# Reading a nanobody interface on ribosomal protein bL27

The target was bL27, a protein of the large subunit of the bacterial ribosome.

Target sequence: MAHKKGQGSVKNGRDSKPKRRGVKIYGGQAVKQSGIIVVQCGTKYAPGRFVRRASNDFLYATTAGKVYFDQGGKRVNVTPDDATVTTV

The binder was a 123-residue nanobody, numbered here sequentially rather than by an antibody scheme.

Starting sequence: QVQLQESGGGLVQAGGSLRLSCAASGQTFGIAYMGWFRQAPGKEREFVALINLRDGKTYYADSVQGRFTISRDNAETTVYLQMNSLKPEDTAVYYCAAAESSGGGLIILNMYWGQGTQVTVSS

The site on the target combined loop residues, including Y26, K32 through V39, K44 and Y45, with strand residues such as Q29, F58 and F69. All structures and binding effects were computed, not measured. Each mutant was compared with the parent sequence, meaning the best design up to that point.

## The binder loops around target V39

The first mutant combined L50A in CDR2 with G105L in CDR3. Binder L50 had rested against target F58, while G105 only grazed target V39. When both mutations entered the parent sequence, predicted binding was greatly weakened. No reliable complex emerged. Lost packing or lost glycine flexibility could have been responsible.

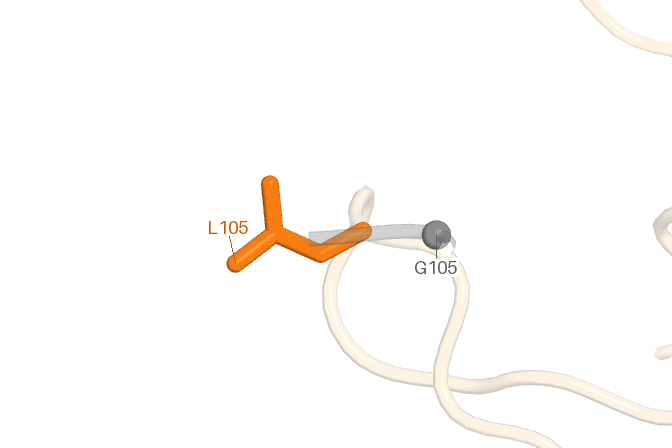
G105L overlaid on the parent pose, with the old residue gray and the new orange; target residues, blue in other close-ups, were too distant to draw. Dashes in these pictures mark polar contacts in a single prediction; the description keeps to bonds found in a majority of the models.

Y33R replaced a CDR1 tyrosine that lay against target V39. The binder bearing it was predicted to engage the target far less tightly than the parent sequence did, and could not be placed with confidence. A flexible, charged arginine probably covered the nonpolar valine less well than a ring.

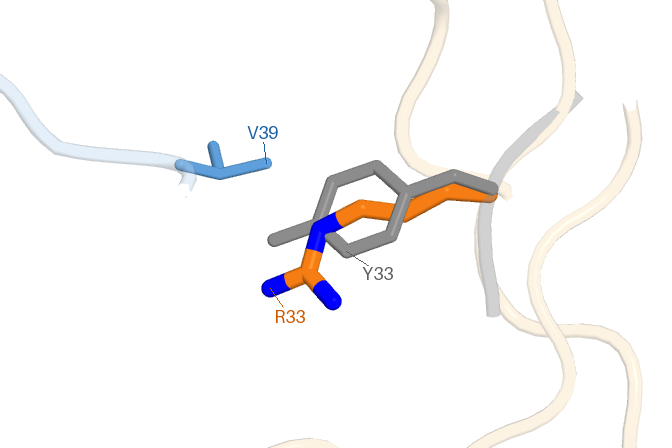
Y33R overlaid on the parent pose, beside target V39.

The next mutant joined Y33R to F29S and S102D. Binder Y33 had touched target V39, S102 had touched target Y26, and F29 had no regular partner. This variant behaved in the model as a severely compromised binder, without a dependable pose. Y33R alone had done the same, so little could be learned about its companions.

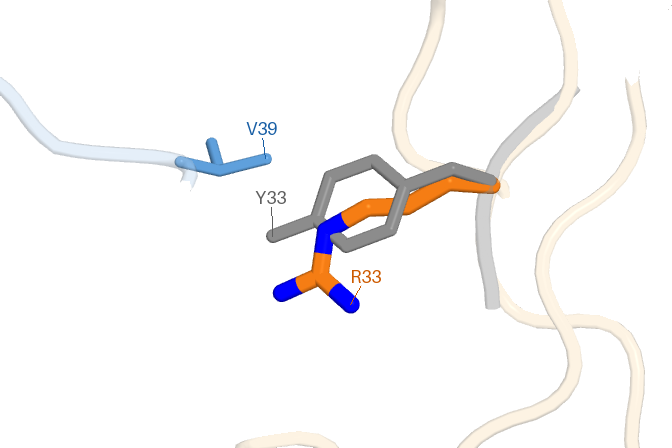
Y33R of the triple mutant overlaid on the parent pose, with target V39.

Y33F and I107L altered the ring on target V39 and a CDR3 isoleucine nestled among target Y26, Y45 and F69. Computationally, this mutant bound very unfavorably compared with the parent sequence. Its placement was uncertain, and the loss could have come from the missing hydroxyl, the shifted branch point or both.

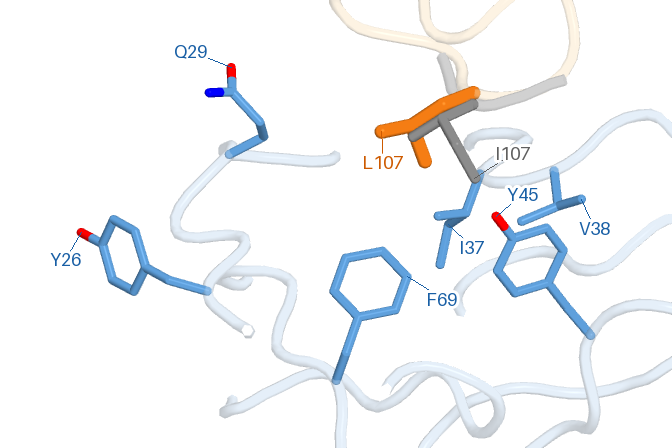
I107L among target Y26, Q29, I37, V38, Y45 and F69.

Y33V exchanged the ring on target V39 for a short, branched side chain. The bottom line was much poorer predicted binding, with no trustworthy complex. Since valine and arginine both fared badly, the position seemed to need tyrosine's shape or hydroxyl, beyond mere hydrophobicity or length.

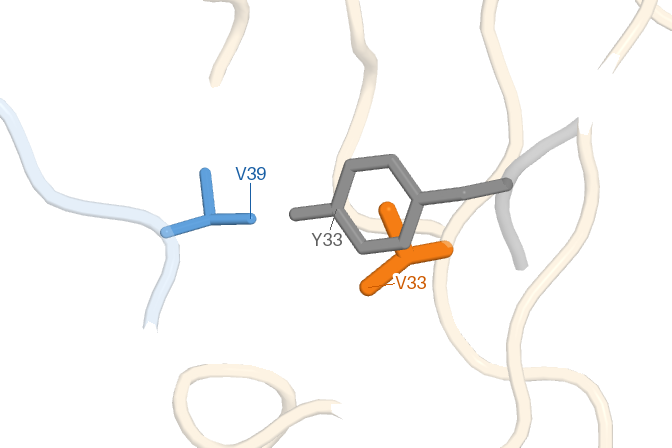
Y33V next to target V39.

## The CDR3 backbone pairing and nearby packing

L106I changed a binder residue that hydrogen-bonded to target V39, backbone to backbone, and leaned on target K44. When it was introduced, predicted binding improved, and the mutant became the parent sequence. I106 kept the hydrogen bond and packed against target Y45 instead, perhaps a better surface for an aliphatic side chain.

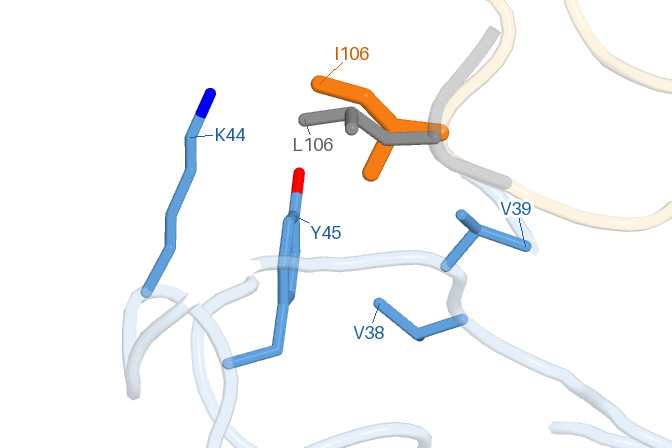
L106I with target V38, V39, K44 and Y45.

I106R then put a long, charged residue in place of the isoleucine on target Y45. This binder was predicted to engage the target more tightly than the parent sequence did, and R106 was carried forward. It retained the backbone bond and lay against target K44, bringing like charges close. That should repel, so the contacts did not explain the gain.

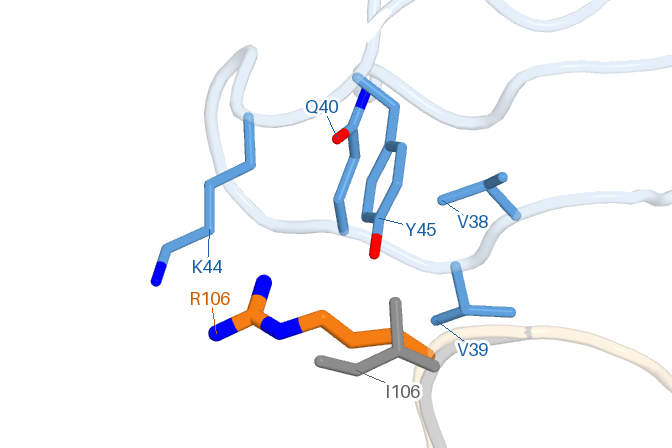
I106R with target V38, V39, Q40, K44 and Y45.

L50V and L109V shortened two binder leucines, the first touching target I36 and F58, the second target Y26. The variant behaved computationally as a badly compromised binder, and no convincing pose was found. Valine may have been too short at either position.

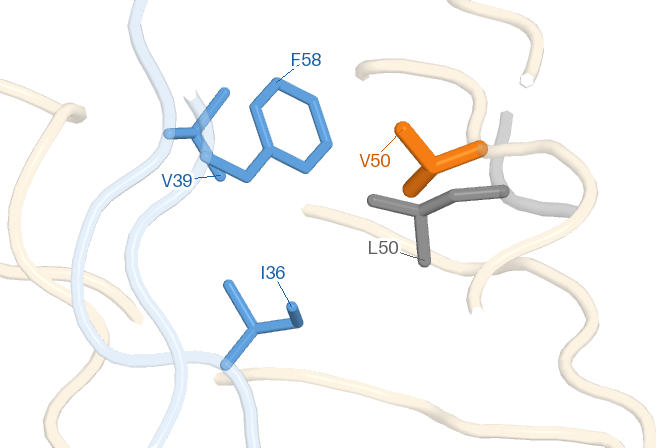
L50V near target I36, V39 and F58.

R106V and I107V replaced the arginine beside target K44 and the isoleucine against target Y26, Y45 and F69. In the calculation, this mutant bound much less favorably than the parent sequence. V106 kept the backbone bond and met Y45, while V107 held both tyrosines but no longer reached F69. That gap plausibly mattered, although losing the arginine may also have contributed.

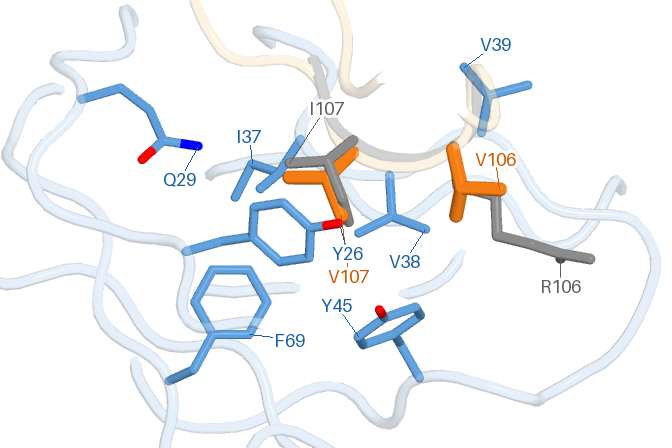
R106V and I107V with target Y26, Q29, I37, V38, V39, Y45 and F69.

## The surface around target I36 and F58

A99F enlarged a CDR3 alanine that had no consistent contact with the target. The result was far poorer predicted binding, with no reliable pose. The ring may not have fitted among the side chains then surrounding it.

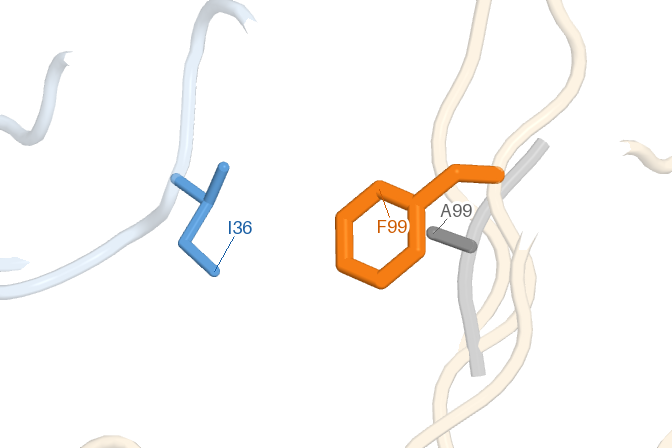
A99F beside target I36.

Another mutant combined A99F with Y59W and M111Q. Binder Y59 had touched target V39 and F58, and M111 had covered target G35 and I36. With all three in the parent sequence, modelled binding improved, and all were kept. W59 added target N56 to the old contacts, F99 settled on I36, and Q111 touched target V31 and hydrogen-bonded to the K32 backbone. In the binder framework, F37 gained target S34, and R45 traded its backbone bond to S34 for bonds to target Q33. Binder I108 lost V39.

Replacing M111 may have freed room on target I36 for the phenylalanine, though this mutant could not apportion the credit.

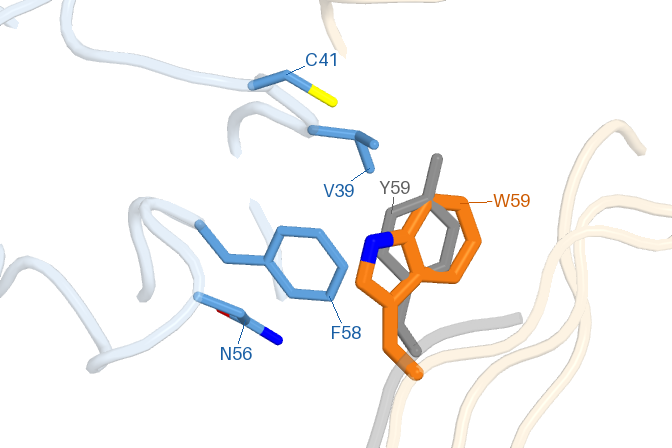
Y59W with target V39, C41, N56 and F58.

W59I removed the indole that spanned target V39, N56 and F58. The binder bearing it was expected to engage the target much less tightly than the parent sequence did. I59 kept N56 and F58 but lost V39, which binder I108 regained, and framework contacts with target Q33 and S34 thinned. A broad ring probably helped seat this face of the binder.

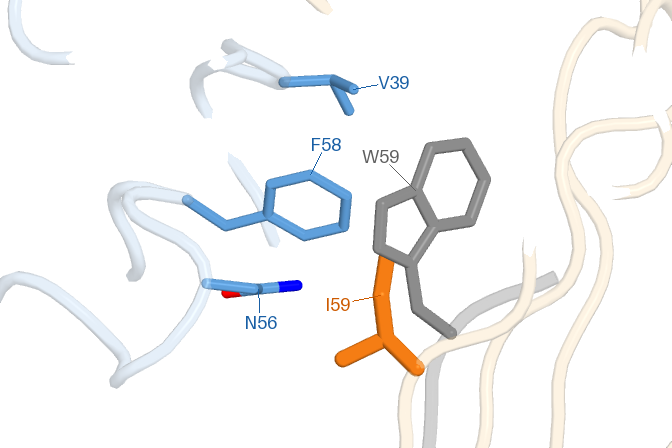
W59I with target V39, N56 and F58.

W59Y restored tyrosine at that position and came with I108L. Binder I108 had packed against target I36 and I37, with backbone hydrogen bonds to Q29 and I37. This variant was modelled as a strongly compromised binder. L108 kept those contacts and added V39, but Y59 reached only F58, and binder E44 and R45 lost contacts around target Q33 and S34. The smaller ring was a plausible cause, though I108L could not be excluded.

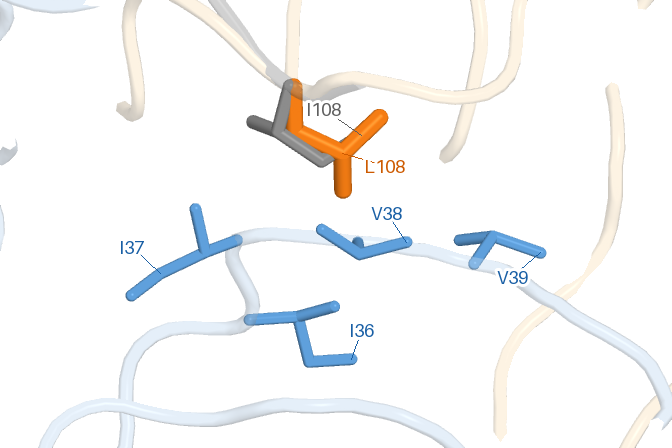
I108L along target I36, I37, V38 and V39.

## CDR1 and the first half of CDR3

A32S and S102D changed two binder residues that had no lasting target contact in the parent sequence. Computationally, the mutant compared favorably with that sequence, and both mutations were carried forward. Neither new residue found a steady partner, and binder E44 lost its contact with target Q33, so the contacts left this gain unexplained.

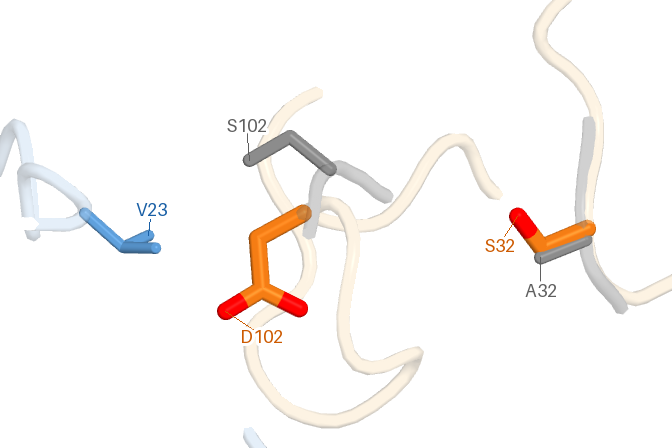
A32S and S102D, with target V23.

F99A removed the binder ring resting on target I36. The bottom line was far poorer predicted binding. A99 made no stable contact, binder Q111 bonded to the target I36 backbone, and the framework contacts gained with Y59W, A99F and M111Q disappeared. Phenylalanine had hurt in the earlier background but helped in this one, so its value apparently depended on the rest of the sequence.

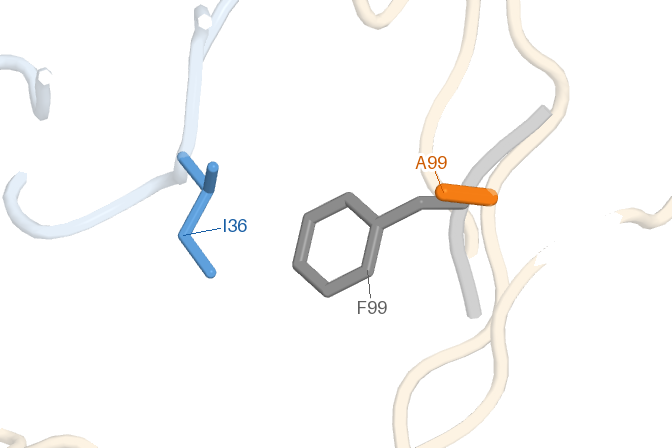
F99A beside target I36.

F99K swapped the same ring on target I36 for lysine. When it entered the parent sequence, predicted binding was greatly weakened, and no credible pose remained. A charged, flexible chain was presumably a poor cover for isoleucine.

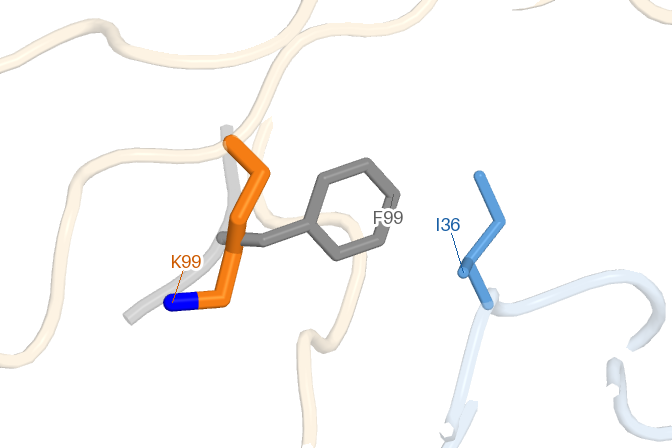
F99K beside target I36.

## The interface as a whole

The best design carried A32S, Y59W, A99F, S102D, L106R and M111Q. It was predicted to bind far better than the starting nanobody, with a confidently modelled interface.

Final sequence: QVQLQESGGGLVQAGGSLRLSCAASGQTFGISYMGWFRQAPGKEREFVALINLRDGKTWYADSVQGRFTISRDNAETTVYLQMNSLKPEDTAVYYCAAFESDGGGRIILNQYWGQGTQVTVSS

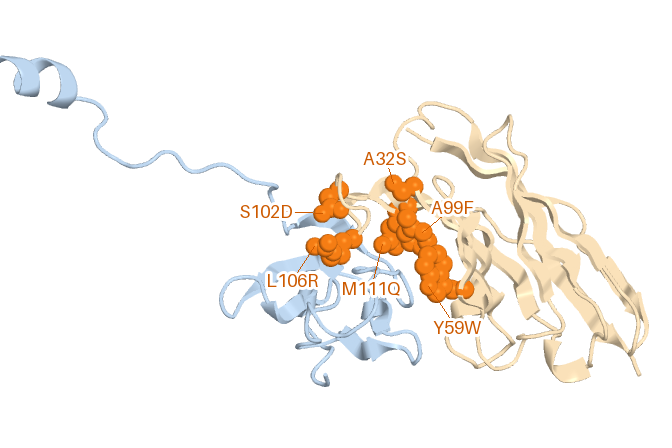
The final complex, with the target pale blue, the binder pale orange and side chains that differ from the start as orange spheres.

The predictions favored a CDR3 whose backbone paired with target V39 and I37 through binder positions 106 and 108, surrounded by closely fitted nonpolar side chains. On the binder, these were tyrosine at 33 against V39, leucine at 50 against I36 and F58, tryptophan at 59 against N56 and F58, isoleucine at 107 reaching Y45 and F69, and leucine at 109 against Y26. Support for 50, 107 and 109 came only from combined mutations. Framework F37, R45, F47 and W113 completed the interface but were never varied.

The models preferred arginine at binder position 106 despite the nearby target K44, accepted S32 and D102 as a helpful pair, and favored phenylalanine at 99 only alongside W59 and Q111. They argued against shortening the nonpolar contacts, replacing the rings at 33 or 99 with positive charges, and adding bulk without regard to the neighboring side chains.